Side-chain swaps in an antibody Fv designed against SdhE

The target is the FAD assembly factor SdhE from Cyanobacteriota, possibly a single domain of it: MNPQLLRHLWTLVDRSQSSQVLALDDNGLVHWLLEQFMVQRPINQTETDQLSQYIRTKLPLIRDLVQGP

The starting Fv is: VH: EVQLVQSGAEVKKPGESLKISCKGSGYTFGPNLIGWVRQMPGKGLEWMGLIDVNDSITEYSPSFQGQVTISADKSITTAYLQWSSLKASDTAMYYCARDQIINGHLGLSWGQGTLVTVSS VL: DIVMTQTPLSSPVTLGQPASISCRSSQSLQGLDGRNLLSWLQQRPGQPPRLLIYEASNRASGVPDRFSGSGAGTDFTLKISRVEAEDVGVYYCMQLTYSPDTFGGGTKVEIK

Predicted complex (target, then binder):
Amino acid sequence: MNPQLLRHLWTLVDRSQSSQVLALDDNGLVHWLLEQFMVQRPINQTETDQLSQYIRTKLPLIRDLVQGP
Amino acid sequence: EVQLVQSGAEVKKPGESLKISCKGSGYTFGPNLIGWVRQMPGKGLEWMGLIDVNDSITEYSPSFQGQVTISADKSITTAYLQWSSLKASDTAMYYCARDQIINGHLGLSWGQGTLVTVSS
Amino acid sequence: DIVMTQTPLSSPVTLGQPASISCRSSQSLQGLDGRNLLSWLQQRPGQPPRLLIYEASNRASGVPDRFSGSGAGTDFTLKISRVEAEDVGVYYCMQLTYSPDTFGGGTKVEIK
Repeated sequence: MNPQLLRHLWTLVDRSQSSQVLALDDNGLVHWLLEQFMVQRPINQTETDQLSQYIRTKLPLIRDLVQGP
Repeated sequence: EVQLVQSGAEVKKPGESLKISCKGSGYTFGPNLIGWVRQMPGKGLEWMGLIDVNDSITEYSPSFQGQVTISADKSITTAYLQWSSLKASDTAMYYCARDQIINGHLGLSWGQGTLVTVSS
Repeated sequence: DIVMTQTPLSSPVTLGQPASISCRSSQSLQGLDGRNLLSWLQQRPGQPPRLLIYEASNRASGVPDRFSGSGAGTDFTLKISRVEAEDVGVYYCMQLTYSPDTFGGGTKVEIK
């Protein structure tokens, strides 16, 4: 996976509303983040699969970050 | 504030191995992307590669692919740049830089540099 | 790879006068999200690079307001409204939109 995708993902997470993120279960949050990502930056199926798996492993951290310090 | 502290200057002979380090401190959440940059004496900046310290997801510049190894130890928030066999042409200043997200914008923090001198 | 072309190569400036540095990219740096991931770096003599401007126009923390960045797409400008002695050094643009990251060749600012 290209680290450039991670740059875009984490800036997206930082810009996301905490109420939106925290309202979603695991599958919903992965899907929602991928949709937001692809609206702004198209990716192929391989990149989509890699990014989907990455996001799933990071959901606890993502939820922690949107709640602030 | 994010701070990057690099290992000290090195004086080496051709054929020797070397591993230099870049340790992050002051911020432990979010992406931890460290890039390595070479500056040859009197020359500009050259991007060598980028690593996510947390998951060791790595990209090399084509010019540096196979020439160096970039690695990380997430337990001490440290990235490494490594040569298996140094050449005199590896003499340069080496900087690390870390991605920093500032209110949804991508910024950078820079290490102090590590001077590597390789001479016969 | 994205080629970044800086002009001028050298900018001797009278103390207190403005300086302007241009950076042009071989492709648009504007992503589909509308962001231009272009940074300006300052390297004072004997020092590491320091971030001045991120995403084309945002000043980094602690950077004086005499520094400003502008531009979008392929054409970007760094301006110093009144050059001070401490501004001597080499300035680089750096693009982060496309892999691999690439730098401009640098512009040396010096007091004449």

Antibody residues carry H: or L: for the heavy or light chain and are numbered sequentially along each, rather than by an antibody scheme. Target residues have no prefix. The largely helical site comprises an N-terminal stretch from M1 to R15, a patch from M38 to P42, and Y54, K58, L61 and L65. All structures and changes in binding are predictions, not measurements. Each candidate is made from, and compared with, the best design so far, called the template.

Candidate 1 combines H:D99P and L:Y98R, and computed binding drops sharply. In the template, H:D99 in CDR-H3 forms a salt bridge with R7, while L:Y98 grazes Q4. The variant cannot be placed reliably. Removing an acid beside R7 is a plausible cause, although the new arginine may also contribute.

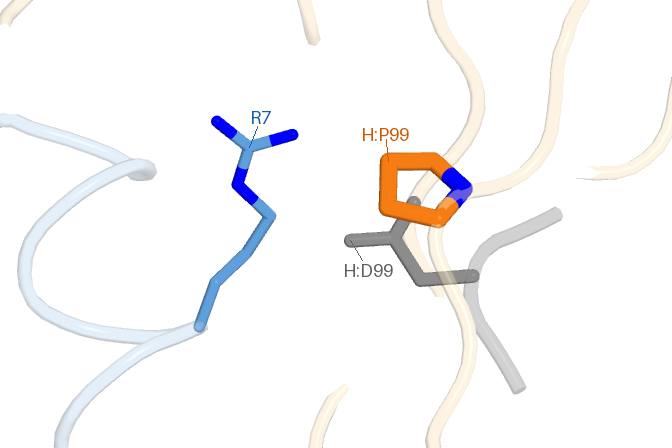
H:D99P and target R7, with the old side chain gray, the new one orange and the target blue. Each close-up shows one of several predicted models, with close polar atoms joined by dashes; the text goes by what most predictions agree on, which may be fewer bonds.

Candidate 2, with H:D55Y and H:L106Q, is predicted to impair binding severely. The swaps remove the acid paired with K58 and a leucine lying against R7. No dependable model of the complex emerges, and either loss could be responsible.

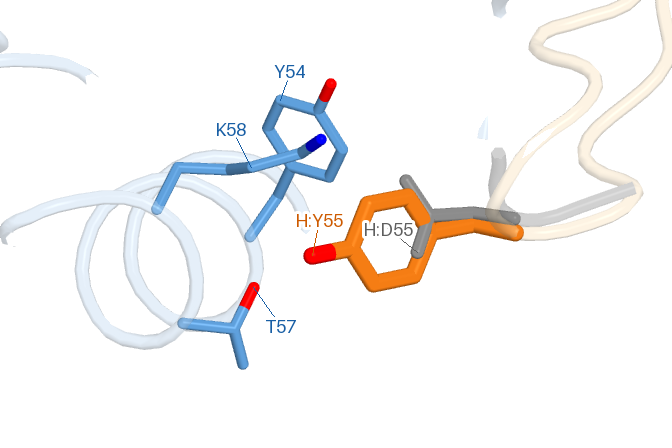
H:D55Y with target Y54, T57 and K58.

Candidate 3 carries H:N103P, H:G104H and L:S99T, and computed binding goes down. The backbone of H:G104 hydrogen-bonds to D14 and R15, whereas histidine keeps only the D14 bond. H:P103 stays marginal to D14, and H:I57 loses Y54. These losses appear to outweigh the hydrogen bond and packing that L:T99 gains with Q4.

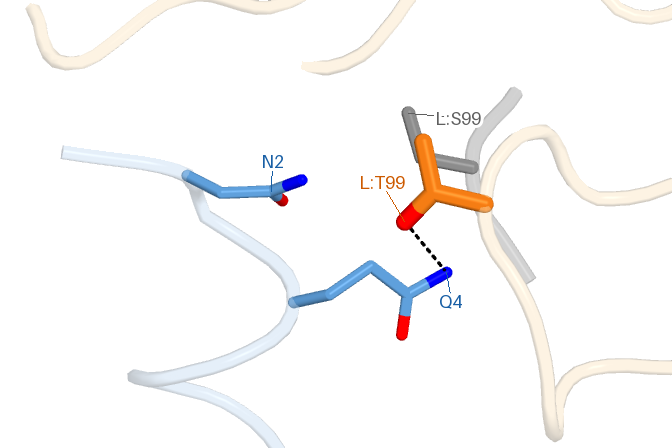
L:S99T with target N2 and Q4.

Candidate 4 pairs H:F29P with L:Y98F and is predicted to improve binding, so it becomes the template. H:F29 rests against L65, which the proline only brushes, and either ring at L:98 makes scant contact with Q4. The contacts do not explain the gain.

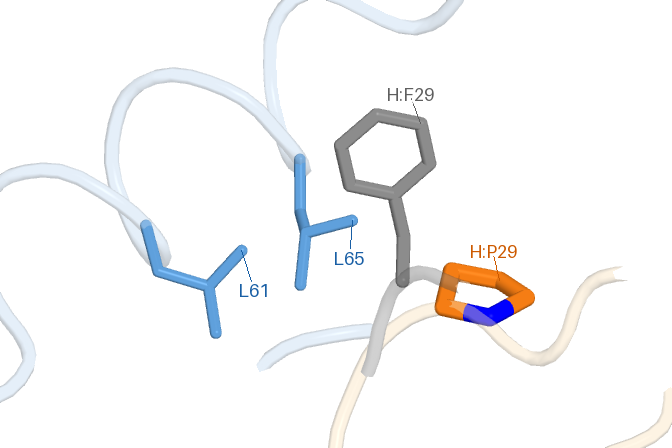
H:F29P with target L61 and L65.

Candidate 5 makes the single swap L:D101K, and computed binding falls steeply. The aspartate hydrogen-bonds to Q4 and gives R7 a second salt bridge. With lysine, the binding mode is unresolved, probably because a positive charge replaces one of the arginine's acidic partners.

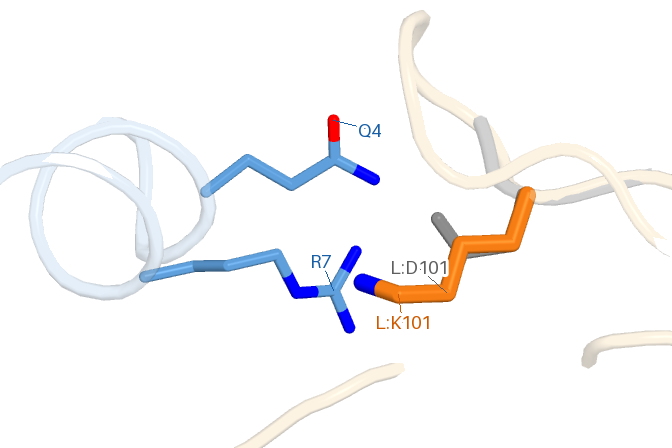
L:D101K, laid onto the earlier design's pose, with target Q4 and R7.

Candidate 6 is the reversion L:F98Y, which leaves computed binding essentially unchanged. Both rings only skim Q4, and the template keeps phenylalanine. The hydroxyl seems unimportant, which points to H:F29P as the source of the gain in candidate 4.

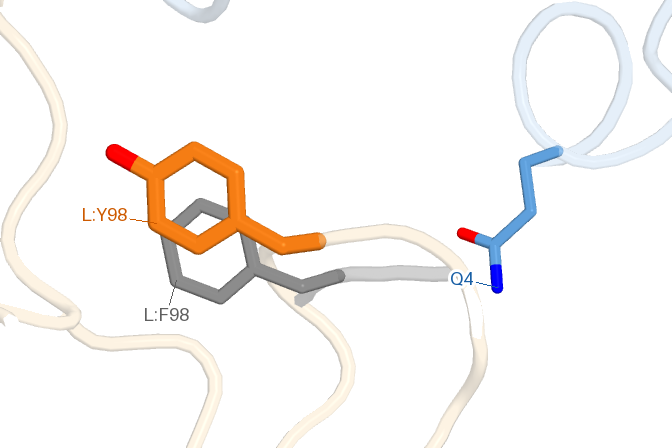
L:F98Y with target Q4.

In candidate 7, L:D33Q, L:S99N and L:D101L are predicted to weaken binding greatly. The template has L:D33 against Q40, L:S99 bonded through its backbone to Q4, and L:D101 engaging Q4 and R7. The variant has no trustworthy placement. Loss of the L:D101 salt bridge is again suspect, though it is not isolated here.

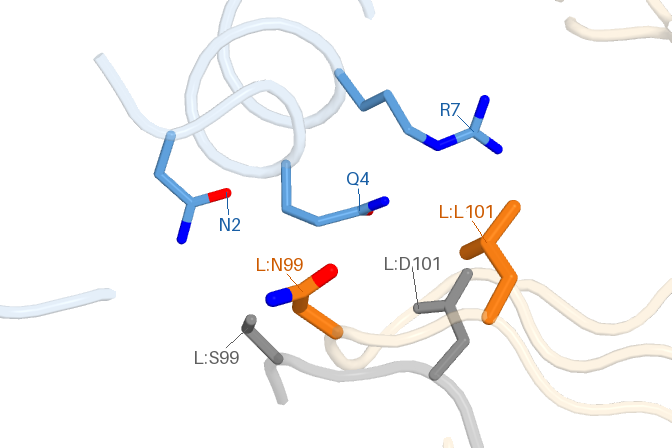
L:S99N and L:D101L with target N2, Q4 and R7.

Candidate 8 introduces H:L50W, H:I57F and H:I101V, with a large decline in computed binding. Contact at H:50 shifts from P3 to Q4, and H:F57 adds N2 to M1 and P3. The shorter H:V101 keeps D14 but gives up W10 and T11. Elsewhere, packing against L6, R7 and P42 is lost, while backbone bonds to H8 and R41 appear, suggesting that the larger rings displace the target.

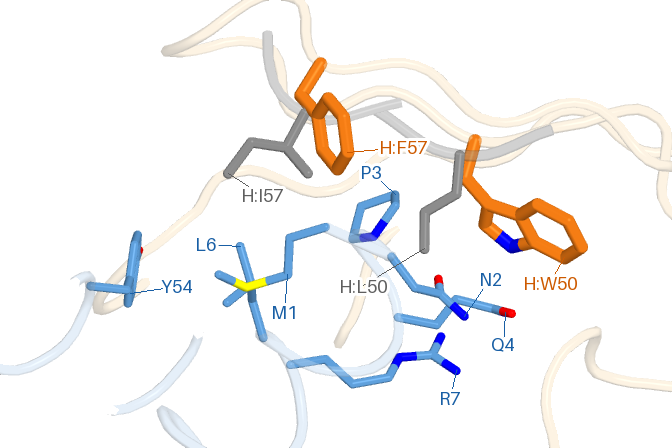
H:I57F and H:L50W with target residues including M1, N2, P3 and Q4.

Candidate 9 carries only L:G31L, and computed binding goes up. The leucine itself just reaches Q40 and R41, but its neighbor L:L32 gains a backbone-to-backbone hydrogen bond with Q40 and contact with R41, and L:T97 gains a backbone bond to R41. The benefit may come from replacing a flexible glycine and so settling CDR-L1. The swap is kept.

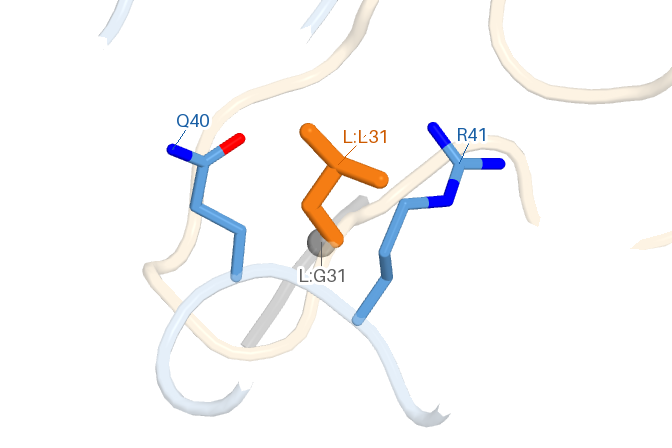
L:G31L with target Q40 and R41.

Candidate 10, with L:L32H and L:D33V, is predicted to impair binding. L:L32 spans V39 through P42, whereas histidine retains only V39 and Q40 and loses the backbone bond. Valine meets Q40 as the aspartate does, so the histidine is the likelier cause.

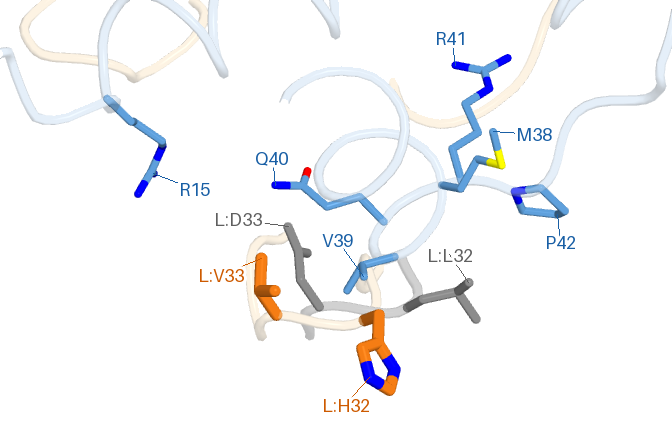
L:L32H and L:D33V with target R15 and M38 through P42.

Candidate 11 joins H:L33Y to H:G104S, and computed binding is far lower. In the template, H:L33 lies against L6 and R7, and H:G104 makes backbone bonds to D14 and R15. Both swaps add bulk and might crowd the interface, but the modelled complex is too uncertain to show this.

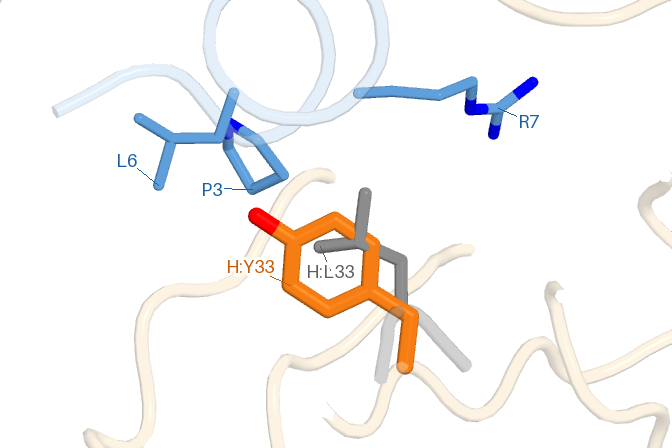
H:L33Y with target P3, L6 and R7.

In candidate 12, H:I57V and H:E59N bring a large predicted loss of binding. Valine, one carbon smaller, holds M1 and P3 but no longer reaches L6 or Y54. Asparagine stays against P3 without the glutamate's hydrogen bond to N2. Side-chain reach seems to matter in this part of CDR-H2.

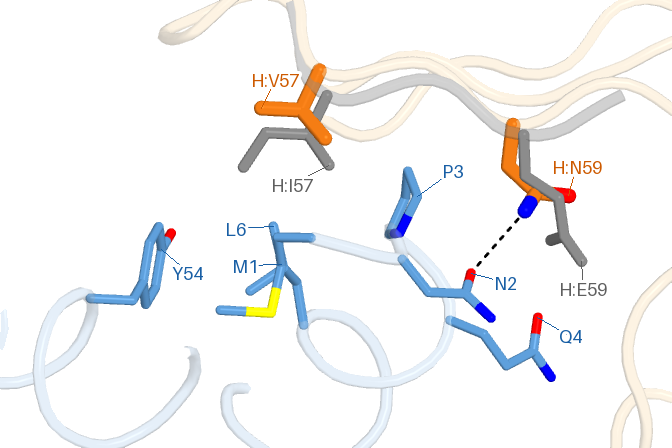
H:I57V and H:E59N with target M1 through Q4, L6 and Y54.

Candidate 13 combines H:T58I, H:D99E and H:L108Q, and computed binding holds about level. Glutamate preserves the R7 salt bridge, H:I58 is peripheral, and H:108 has no lasting contact in either form. Gains at Q4, R7 and R15 may offset losses at R41 and P42. The template is unchanged.

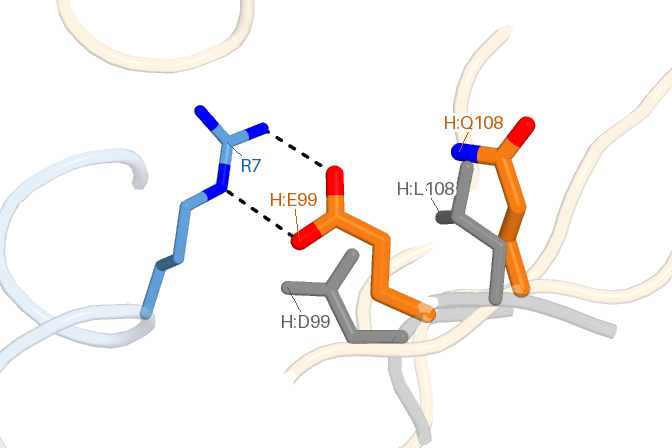
H:D99E and H:L108Q with target R7.

Candidate 14 pairs H:P31A with H:T58I and is predicted to improve binding; both swaps carry forward. Alanine contacts L6 where proline contacts W10, while H:58 remains at the fringe of P3. This shift and the neutral result of candidate 13 suggest that the alanine matters more, but neither swap is tested alone.

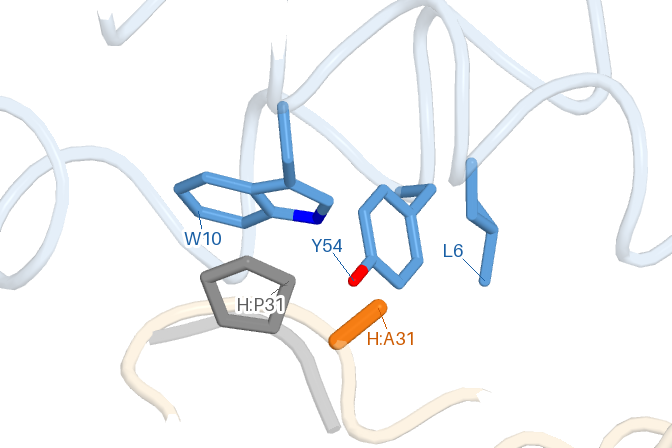
H:P31A with target L6, W10 and Y54.

Candidate 15 carries H:L33Y and L:L31I, and computed binding goes down sharply. The tyrosine still meets L6 and R7, but H:A31 and H:D52 both lose L6. L:I31 skirts Q40 and R41 much as leucine does. Both candidates containing H:L33Y fare badly, consistent with the ring pushing its neighbors off the target, although each includes a second swap.

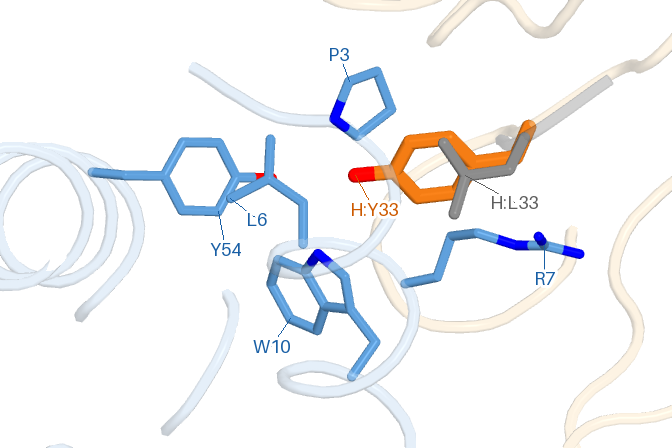
H:L33Y with target P3, L6, R7, W10 and Y54.

With H:Q100E, L:L29I and L:D33N in candidate 16, computed binding goes up, giving a new template. Neither H:100 nor L:29 contacts the target consistently, before or after. L:N33 adds a hydrogen bond to Q40, plausibly because an amide can donate as well as accept. L:L31 gains contact with H8, L:L96 gains a backbone bond to R7, and the backbone bond of L:T97 moves from R41 to H8. The three swaps' contributions cannot be separated.

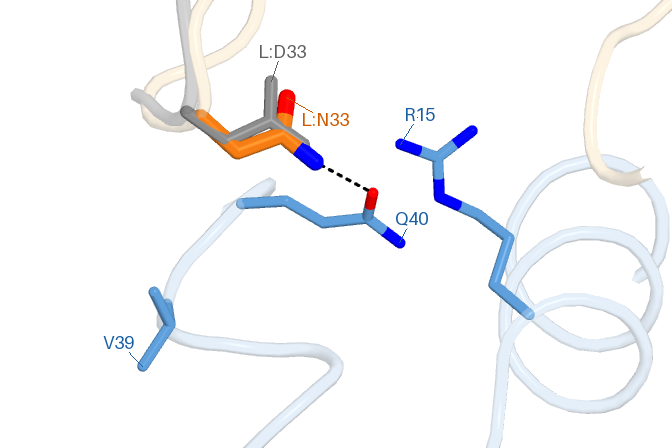
L:D33N with target R15, V39 and Q40.

Candidate 17 introduces H:E59K and L:S99N, which are predicted to impair binding. Lysine remains against N2 and P3, and asparagine keeps the backbone bond to Q4, but both positions lose their hydrogen bonds to N2. L:L31 also parts from R41. Leaving N2 without these partners may explain the decline.

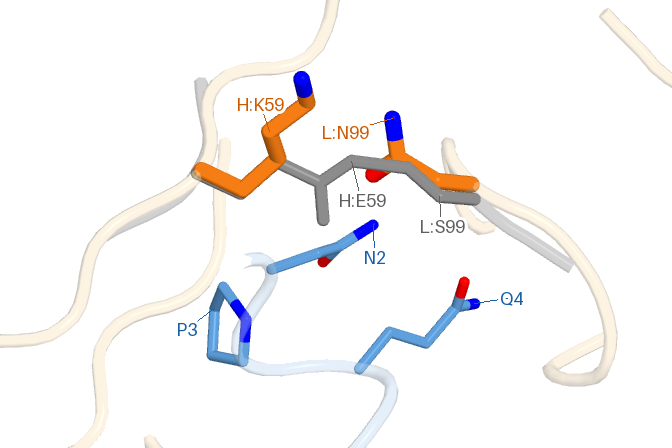
H:E59K and L:S99N with target N2, P3 and Q4.

Candidate 18, with H:P29G and L:L32I, makes little difference to computed binding and is not adopted. Isoleucine reproduces the leucine's contacts with V39, Q40 and P42, including the backbone bond. Glycine loosens the contact that H:P29 now makes with L65, so the earlier gain may owe more to removing phenylalanine than to adding proline.

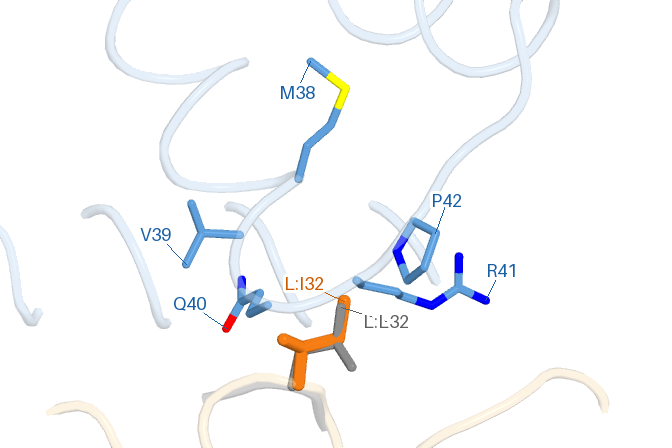
L:L32I with target M38 through P42.

The best design overall is candidate 16: VH: EVQLVQSGAEVKKPGESLKISCKGSGYTPGANLIGWVRQMPGKGLEWMGLIDVNDSIIEYSPSFQGQVTISADKSITTAYLQWSSLKASDTAMYYCARDEIINGHLGLSWGQGTLVTVSS VL: DIVMTQTPLSSPVTLGQPASISCRSSQSIQLLNGRNLLSWLQQRPGQPPRLLIYEASNRASGVPDRFSGSGAGTDFTLKISRVEAEDVGVYYCMQLTFSPDTFGGGTKVEIK

It carries H:F29P, H:P31A, H:T58I, H:Q100E, L:L29I, L:G31L, L:D33N and L:Y98F. Its predicted binding is far better than that of the starting Fv, and its interface is modelled with confidence.

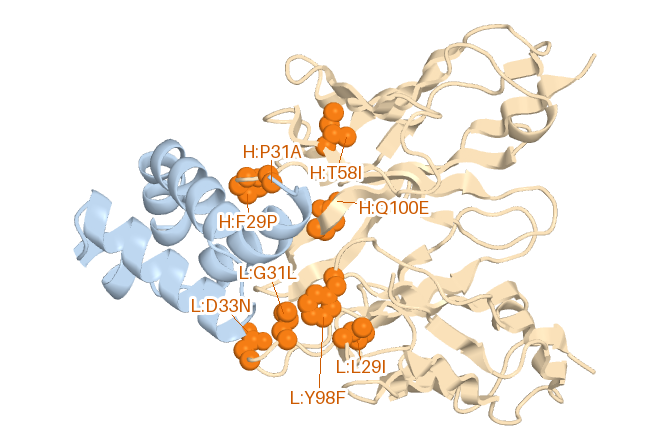
The final complex, with the target pale blue, the Fv pale orange and side chains that differ from the start as orange spheres.

Against this target, the predictions favor acids at H:99 and L:101 to pair with R7, with leucines at H:33, H:106 and L:96 around its side chain. Either aspartate or glutamate appears acceptable at H:99. The rest of the N-terminal stretch is held by aliphatic H:L50, H:I57 and H:I101, a small H:A31 beside L6, hydrogen bonds from H:E59 and L:S99 to N2, and the backbone of H:G104 at D14 and R15, while H:D55 pairs with K58. Around Q40, the models favor leucine at L:31, leucine or isoleucine at L:32 and, less certainly, asparagine at L:33.

The clearest thing to avoid is a positive charge at L:101. Combined swaps also argue against removing the acids at H:55, H:59 and H:99, shortening the isoleucines at H:57 and H:101, replacing H:G104, or placing aromatic rings at H:29, H:33, H:50, H:57 and L:32.